Target: DUF86 domain-containing protein, from Bacteria.

Target sequence: MPEFYYAKGRISESLGYITKEMEEFESDYSKKTWSDYQSDKKLQKLMDRTVENILTALIEICGTVLTQEGISCESYGDVLKRTGELFSFSDDEQGTLAKLAIQRNRLAHRYLNFRWQVMKFYSDNKTLIQRLVSLMLEMEVKKQEGNS

Starting binder sequence: NLKEEIKFLKEFAKYFVDDDLEEIIEKAFDELMAELQEELEELEEKADEEDNGSEREKLKEQIEEVKAQIEFVDDEMEEVEERYNKYVFKQNQ

The predicted pose of the binder on its target:
């Protein structure tokens, strides 16, 4: 299992970072079409970077949470799936979360048509991602209260 | 035939697991997806321009078939990618 880097006090900050990147995507890119994306390399780079930032940070936070819980994983997809399980997502939702690891990997490759499928997958499932982020924020707040 | 092409690529992938082969297989999948996306775009343009309801319904059926093929190709590529990601994940331990 890879080491998930974690700086003290950084989970809440990283969750805030994800929220801000998701707001940027919604504001700037959510209405872009395949034709817009295909024809504009600068737009491709911006949209790809934004979603990659979201998914990379999400995987790292989820891995950190699972490490704190003593849960080992077999893949980056399993990191996302097991975090969903920890927060009581349904089996179908866990499967969808696991696919985010594949989506993130596609953004590091030069395959334009699959990178566009990532944009569609993200847009279709952004509410699921937002719910996971919110639950992890709630967990962090409860930990601080429990330490008082 | 799309299903036969994908079946061949997946069987080939079972016997060769390395970075060079992974790139060849992924590029072949990307080319298949590009063809399907182009076909979808053409059908959608034809459906938008078609005034005859019976002909438009036939075009909509073709659009749904191409969308299903896109989903099938995406799902099959995910299986190839998952295998590679597990390999990379274990190397990072």
């Amino acid at each position: 299992m890879p080491e998930f880097y974690y700086a003290k006090g950084r989970i809440s900050e990283s969750l805030g970072y994800i929220t801000k990147e998701m707001e940027e995507f919604e504001s700037d890119y959510s209405k872009k079409t395949w034709s817009d994306y295909q024809s504009d390399k600068k737009l491709q780079k911006l949209m790809d970077r934004t979603v990659e930032n979201i998914l990379t940070a999400l995987i790292e936070i989820c891995g950190t949470v699972l490490t704190q819980e003593g849960i080992s994983c077999e893949s980056y997809g399993d990191v996302l799936k097991r975090t969903g399980e920890l927060f009581s997502f349904s089996d179908d939702e866990q499967g969808t979360l696991a696919k985010l690891a594949i989506q993130r990997n596609r953004l590091a490759h030069r395959y334009l048509n699959f990178r566009w499928q990532v944009m569609k997958f993200y847009s279709d499932n952004k509410t699921l991602i937002q719910r996971l982020v919110s639950l992890m924020l709630e967990m962090e707040v409860k930990k601080q209260e429990g330490n008082s | 035939n799309l299903k036969e092409e994908i079946k061949f690529l997946k069987e080939f992938a079972k016997y060769f697991v390395d970075d060079d082969l992974e790139e060849i297989i992924e590029k072949a999948f990307d080319e298949l997806m590009a063809e399907l996306q182009e076909e979808l775009e053409e059908l959608e343009e034809k459906a938008d321009e078609e005034d005859n309801g019976s002909e438009r319904e036939k075009l909509k059926e073709q659009i749904e078939e191409v969308k299903a093929q896109i989903e099938f190709v995406d799902d099959e590529m995910e299986e190839v990618e998952e295998r590679y990601n597990k390999y990379v994940f274990k190397q990072n331990q």

Structures and outcomes alike are computed: every effect on binding described here comes from a structure prediction model, not from a laboratory test.

## Variant 1: M to S at position 77

Summary for M to S at position 77: a large predicted improvement. This residue sits on the binder's helix 3, where M77 lay against the target's F114. S77 still touched F114, with a much smaller and more polar side chain. Elsewhere, the binder's E41 gained a hydrogen bond to the target's Q38, and E82 gained one to S75. A plausible reading is that a long, greasy side chain was not needed beside F114. The change was carried forward, and the S77 design became the incumbent.

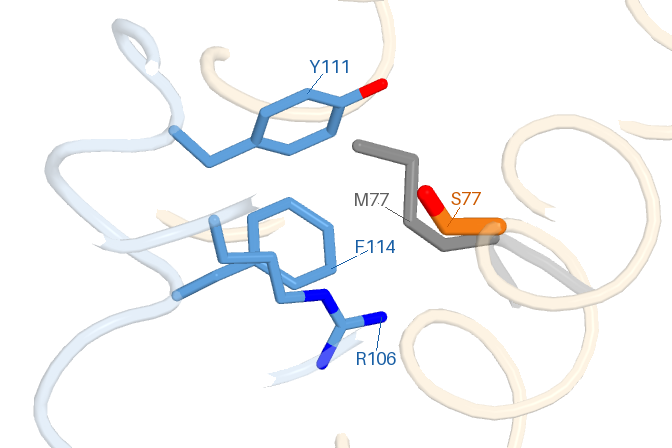
M to S at position 77, near R106, Y111 and F114 of the target; the old side chain is gray, the new one orange and the target's residues blue. These views use one predicted model apiece and draw its polar contacts as dashes; some don't hold up in repeat predictions, and the text doesn't count them.

## Variant 2: D to Q at position 30, N to K at 92, Q to V at 93

Looking at D to Q at position 30 with N to K at 92 and Q to V at 93, the predicted binding verdict was unfavorable. In the incumbent, D30 on helix 2 touched the target's Y111 and N113 and hydrogen-bonded to N113's side chain and to the backbone of L112 and N113. Q30 kept a bond to the L112 backbone and gained one to R110's, but lost those to N113. Near the binder's C-terminus, K92 lost N92's hydrogen bond to Y76 and its contact with P2, while V93 still touched M1. The lost polar contacts at 30 and 92 probably mattered, though the trial cannot separate them. The incumbent stayed.

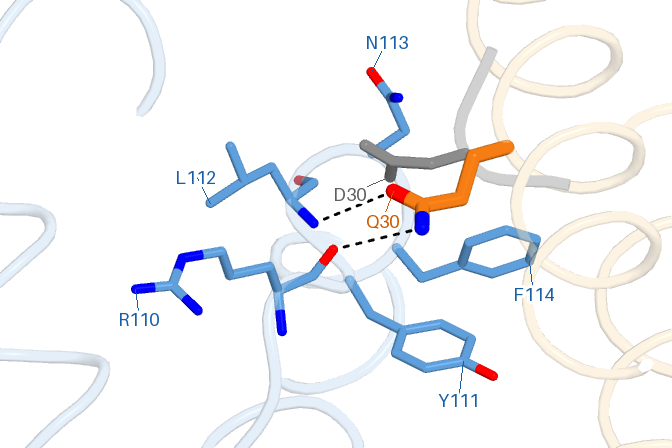
D to Q at position 30, with R110, Y111, L112, N113 and F114 of the target.

## Variant 3: E to M at position 26, S to N at 77, E to T at 81

The binder was altered by E to M at position 26, S to N at 77 and E to T at 81. Its predicted grip on the target was thereby loosened. On helix 2, E26 had touched R110 and Y111 and hydrogen-bonded to R110's backbone; M26 kept only Y111. On helix 3, E81 had formed a salt bridge with R106, which the uncharged T81 could not. N77 did gain a hydrogen bond to R106, and the binder's E78 picked up a salt bridge with the same residue. These gains apparently did not make up for the lost acidic groups. The three changes were dropped together, so none can be blamed alone.

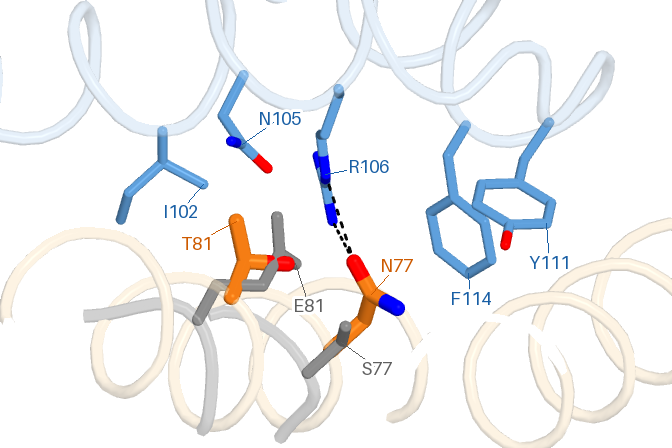
S to N at position 77 and E to T at position 81, with I102, N105, R106, Y111 and F114 of the target.

## Variant 4: F to L at position 89

Summary for F to L at position 89: a large predicted setback. F89, near the end of helix 3, sat among the target's P2, C73, E74, S75, Y76 and V79, one of the broadest contacts any binder side chain made. With L89 the model no longer gave a dependable placement for the binder, so there are no new contacts to compare. L is also greasy, but it is smaller and has no aromatic ring, which suggests that this pocket calls for a ring. F89 was retained.

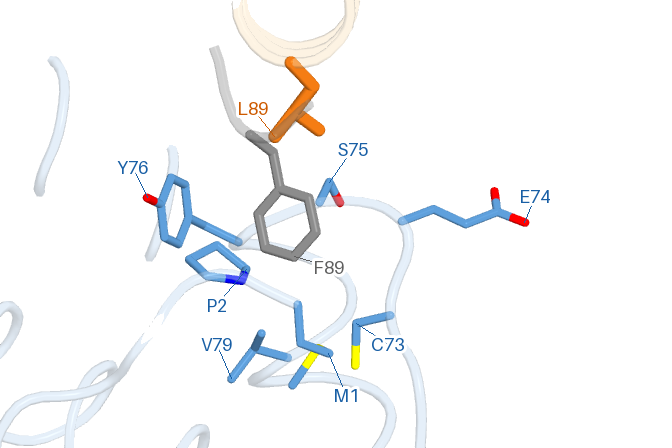
F to L at position 89, laid onto the earlier design's pose, with M1, P2, C73, E74, S75, Y76 and V79 of the target.

## Variant 5: E to K at position 26, D to S at 30, E to I at 81

Looking at E to K at position 26 together with D to S at 30 and E to I at 81, the predicted binding verdict was strongly unfavorable. All three incumbent residues were acidic. E26 bonded to the backbone of R110, D30 to N113 and its neighbors, and E81 to R106 through a salt bridge. After the swap the predicted complex lost its definition, and no reliable contacts remained. Removing three negative charges from a surface that offers R106 and R110 is a likely cause, but the shares of the three cannot be told apart. The incumbent was unchanged.

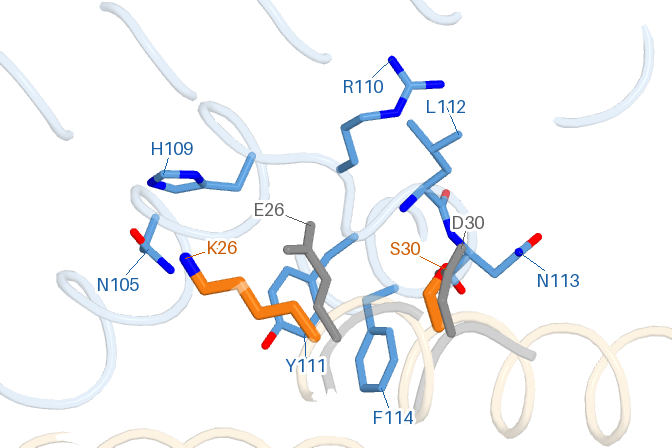
E to K at position 26 and D to S at position 30, laid onto the earlier design's pose, with N105, H109, R110, Y111, L112, N113 and F114 of the target.

## Variant 6: Q to P at position 37

The binder was altered by Q to P at position 37. Its predicted grip on the target was thereby kept about as it was. Q37, on helix 2, had touched the target's W34 and hydrogen-bonded to the backbone of N113. P37 cannot make that side-chain bond, but it rested on W34, N113 and W116. Nearby, D30 exchanged its bonds to N113 for a salt bridge with R110 and a bond to Y111's backbone, while E26 lost its contact with Y111 and bonded to R110 through its own backbone. The gains and losses may simply have balanced. Q37 stayed in the incumbent.

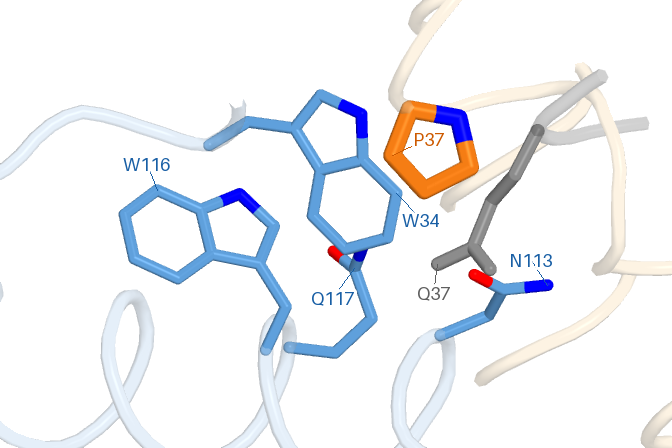
Q to P at position 37, with W34, N113, W116 and Q117 of the target.

## Variant 7: I to S at position 70

Summary for I to S at position 70: a large predicted setback. I70, on helix 3, had only a marginal contact with the target's Q117, so the interface had little to lose directly. Even so, the S70 design no longer gave a trustworthy predicted complex. The contacts do not explain this. A greasy residue with so little to do at the interface may instead help hold the binder's own helices together, a role a small polar S would fill poorly. I70 was kept.

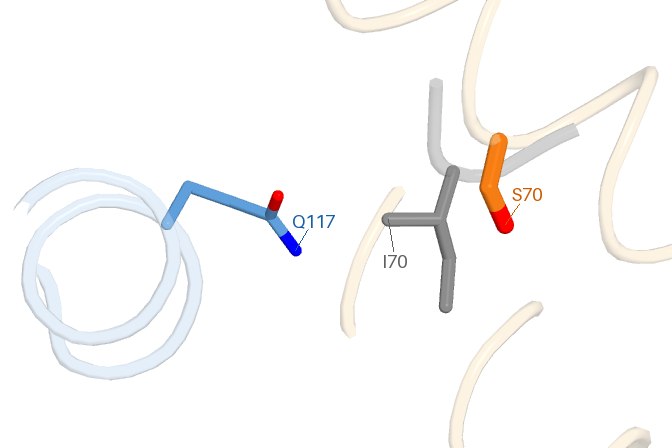
I to S at position 70, with Q117 of the target.

## Variant 8: M to I at position 33

Looking at M to I at position 33, the predicted binding verdict was strongly unfavorable. M33, on helix 2, lay against the target's N113 and F114, and I33 touched the same two residues. The only recorded loss was some distance away, where the binder's E41 gave up its hydrogen bond to Q38. That hardly accounts for so large a drop. One possibility is that the stiffer, branched I fits less well than the flexible M, even where it reaches the same neighbors. M33 remained in the incumbent.

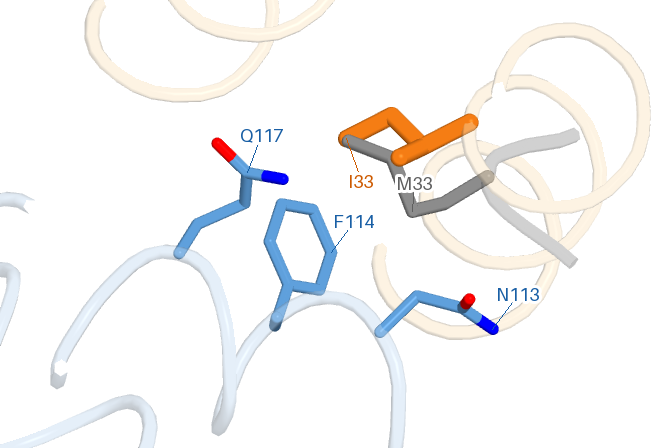
M to I at position 33, with N113, F114 and Q117 of the target.

## Variant 9: E to N at position 22, E to R at 26, E to D at 78

The binder was altered by E to N at position 22, E to R at 26 and E to D at 78. Its predicted grip on the target was thereby greatly loosened. On helix 2, N22 lost E22's slight contact with Y111, and R26 swapped the bond to R110's backbone for one to H109. On helix 3, D78 gave up E78's salt bridge with K99 and formed one with R106, while the binder's E81 lost its own salt bridge with R106. Placing a positive R26 close to R110 may have added repulsion, though the changes were not tested apart. None was carried forward.

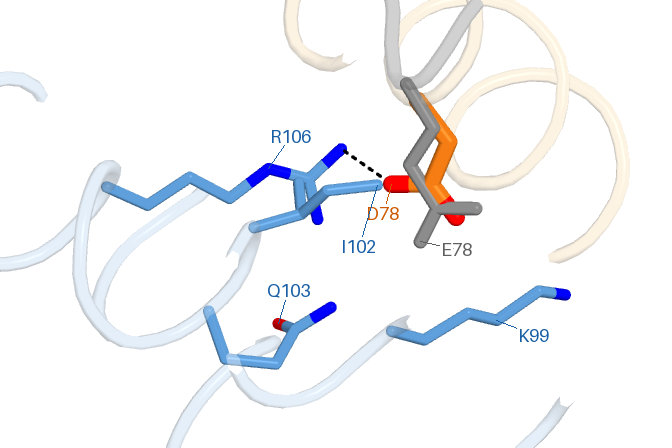
E to D at position 78, with K99, I102, Q103 and R106 of the target.

## Variant 10: E to S at position 22

Summary for E to S at position 22: a neutral change, by prediction. E22, on helix 2, had only grazed the target's Y111, and the shorter S22 had no lasting contact at all. Elsewhere, D30 gained a hydrogen bond to N113 through its backbone, and the binder's E71 gained one to Q117. Since E22 contributed so little here, its loss was probably cheap. E22 stayed in the incumbent.

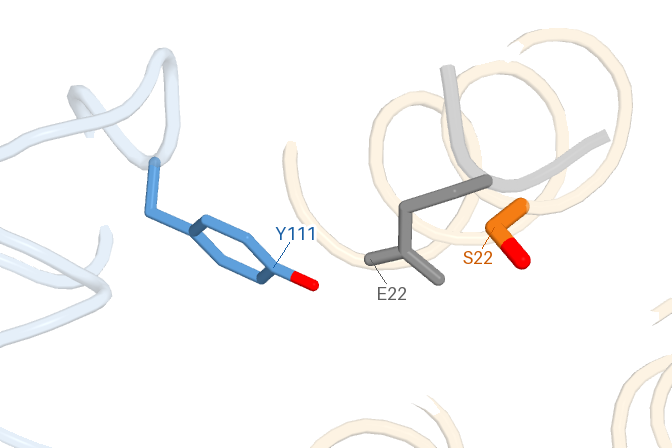
E to S at position 22, with Y111 of the target.

## Variant 11: N to D at position 85

Looking at N to D at position 85, the predicted binding verdict was favorable. N85, on helix 3, had made only slight contact with the target's A101, I102 and N105. D85 instead touched S75 and Y76 and hydrogen-bonded to the backbone of Y76 and G77. The binder's E82 lost its bond to S75 but came to rest on I102. The charged carboxylate probably suits these backbone groups better than the neutral amide did. The change was carried forward, giving an incumbent with S77 and D85.

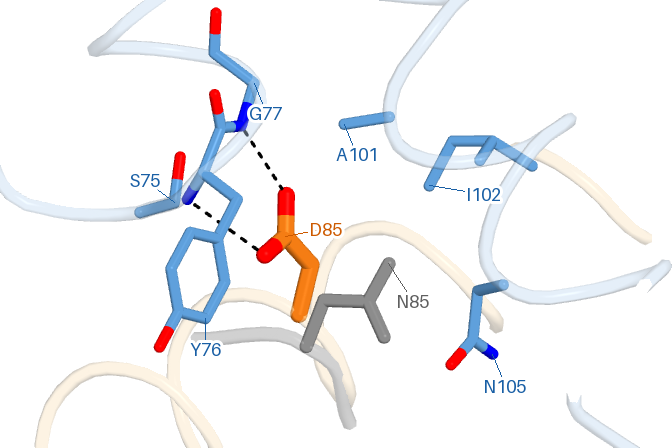
N to D at position 85, with S75, Y76, G77, A101, I102 and N105 of the target.

## Variant 12: F to W at position 89

The binder was altered by F to W at position 89. Its predicted grip on the target was thereby kept about as it was. W89 held every contact of F89, added M1 and F4, and hydrogen-bonded to the backbone of C73. The binder's Q93 lost its contact with P2 but gained a bond to M1's backbone. The contacts alone would suggest a gain, and they do not explain why none was predicted. The larger ring was at least tolerated, as expected if the site favors aromatic side chains. F89 stayed.

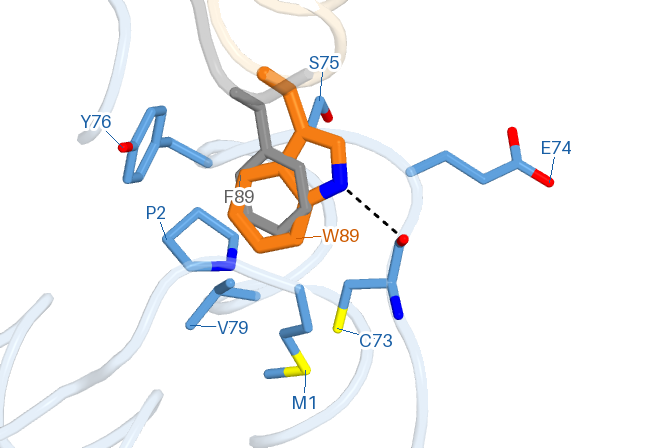
F to W at position 89, with M1, P2, C73, E74, S75, Y76 and V79 of the target.

## Variant 13: L to K at position 40

Summary for L to K at position 40: a neutral change, by prediction. Neither L40, on helix 2, nor K40 made a lasting contact with the target. With nothing gained or lost at the interface, a flat result is unsurprising. L40 was kept.

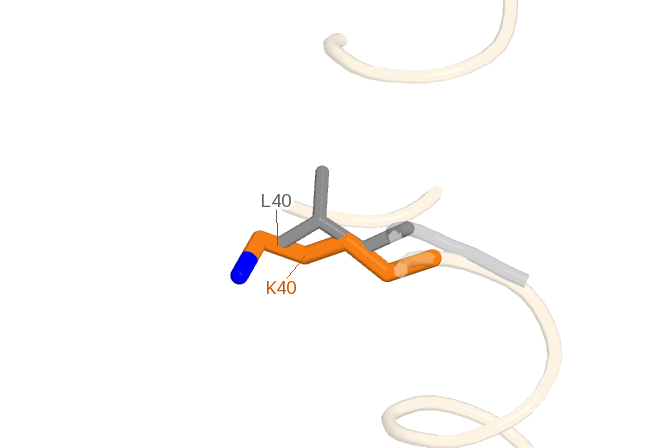
L to K at position 40, with no target residue close enough to be drawn.

## Variant 14: E to K at positions 41 and 44, E to I at 78

Looking at E to K at positions 41 and 44 together with E to I at 78, the predicted binding verdict was favorable. On helix 2, E41 had skimmed the target's Q38 and E44 had touched nothing; both K residues now brushed W34. On helix 3, I78 gave up E78's salt bridge with K99 and hydrogen bond to Q103, keeping only light contact with I102, Q103 and R106. Elsewhere, D30 gained contact with L112, and E71 and D74 gained hydrogen bonds to Q117. The long K side chains may suit the area around W34, but the trial does not show which change helped. All three were carried forward into the new incumbent.

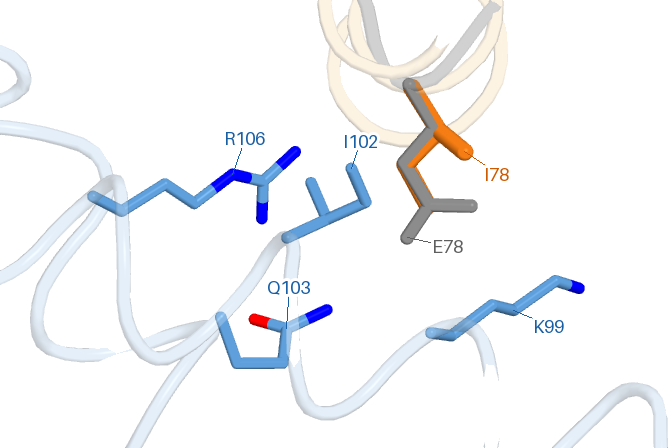
E to I at position 78, with K99, I102, Q103 and R106 of the target.

## Variant 15: D to E at position 30, E to P at 81, E to M at 82

The binder was altered by D to E at position 30, E to P at 81 and E to M at 82. Its predicted grip on the target was thereby greatly loosened. The incumbent's D30 bonded to N113 and to the backbone of L112 and N113, E81 held R106 in a salt bridge, and E82 rested on I102. The altered design gave no pose firm enough to read contacts from. P tends to disrupt helices, so P81 in helix 3 is a reasonable suspect, but the longer E30 and the uncharged M82 cannot be cleared. The incumbent stood.

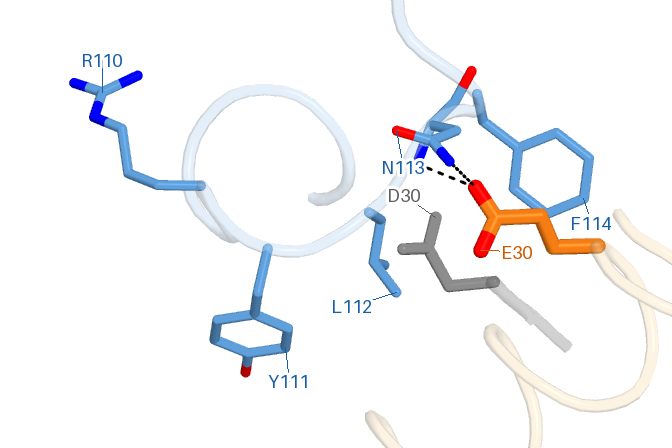
D to E at position 30, with R110, Y111, L112, N113 and F114 of the target.

## Variant 16: Y to P at position 84, F to D at 89, N to W at 92

Summary for Y to P at position 84, F to D at 89 and N to W at 92: a large predicted setback. All three lie toward the end of helix 3. Y84 had touched the target's H109, F89 had filled its place among P2, C73, E74, S75, Y76 and V79, and N92 had touched P2 and bonded to Y76. The model could not place the altered binder with any assurance. A small, charged D89 beside E74 is a poor stand-in for a ring, which may explain part of the loss. None of the changes was kept.

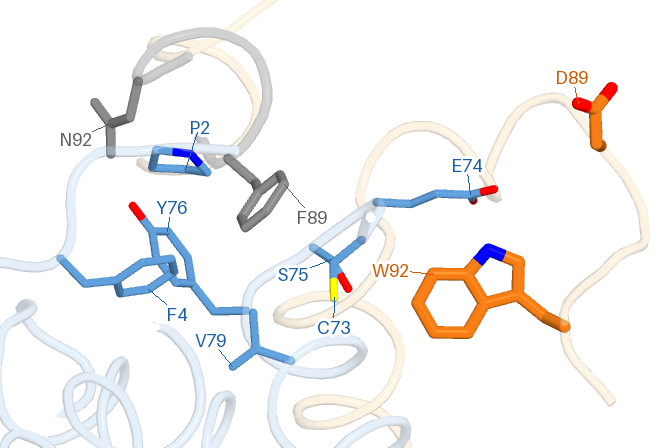
F to D at position 89 and N to W at position 92, laid onto the earlier design's pose, with P2, F4, C73, E74, S75, Y76 and V79 of the target.

## Variant 17: E to K at position 26, K to R at 41, K to N at 86

Looking at E to K at position 26 with K to R at 41 and K to N at 86, the predicted binding verdict was unfavorable. K26 kept E26's contact with Y111 but lost R110. R41 brushed W34 just as K41 had. On helix 3, N86 lost K86's salt bridge with the target's E74. E22 also lost a hydrogen bond to Y111, and Y84 its contact with H109. Charge is the likeliest theme, with a positive group set near R110 and another removed from beside E74, though the effects were not separated. The incumbent held.

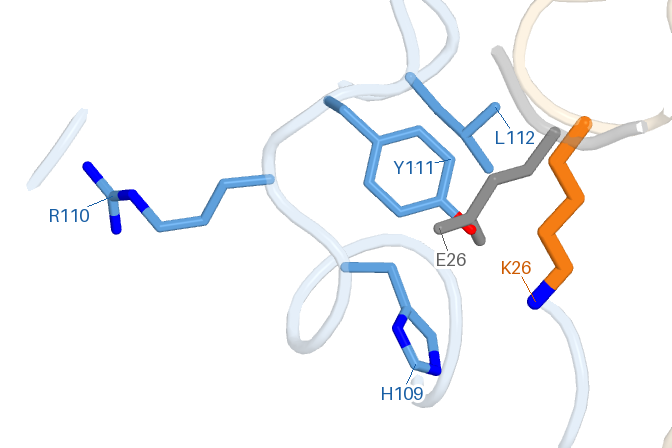
E to K at position 26, with H109, R110, Y111 and L112 of the target.

## The best design

The overall best was the design from variant 14. It differs from the start by S77, D85, K41, K44 and I78, and its predicted binding was far better than the start's.

Final binder sequence: NLKEEIKFLKEFAKYFVDDDLEEIIEKAFDELMAELQEELKELKEKADEEDNGSEREKLKEQIEEVKAQIEFVDDESIEVEERYDKYVFKQNQ

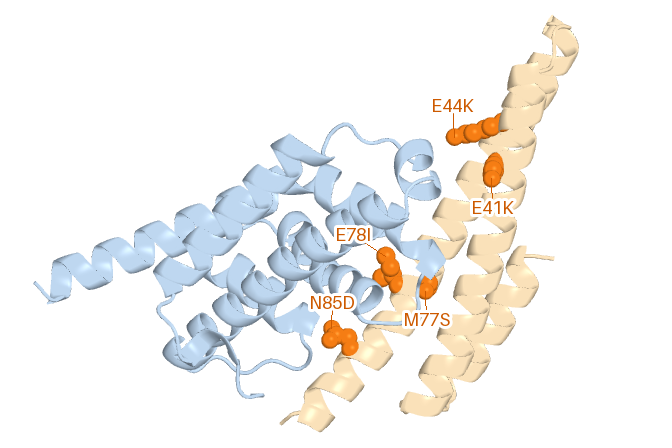
The whole final complex, with the target in pale blue, the binder in pale orange and the side chains that differ from the start as orange spheres.

## What this target wants from a binder

The predictions favor an aromatic side chain at 89, set among P2, C73, E74, S75, Y76 and V79. F and W did about equally well there, L alone was far worse, and D failed in a group. Next to it, D85 was preferred to N, in keeping with its bonds to the backbone of Y76 and G77.

Acidic residues appear to suit the stretch from R106 to N113: E26 near R110, D30 at L112 and N113, and E81 on R106. Every replacement tried at these three positions came in a losing group, so the support is consistent but indirect. Even the D to E change at 30 failed in company, which hints that length may matter as well as charge. K86, paired with E74, rests on one grouped trial.

Against F114, the predictions favor a small S at 77 over M, and a flexible M at 33 over I. K at 41 and 44 and I at 78 arrived together, so their separate worth is unknown.

Positions 22, 37 and 40 tolerated the single changes tried, although L40 came to touch W34 only in the later design. The predictions advise against shrinking the ring at 89, putting positive charge at 26, or replacing I70 with a small polar residue, even though I70 barely meets the target.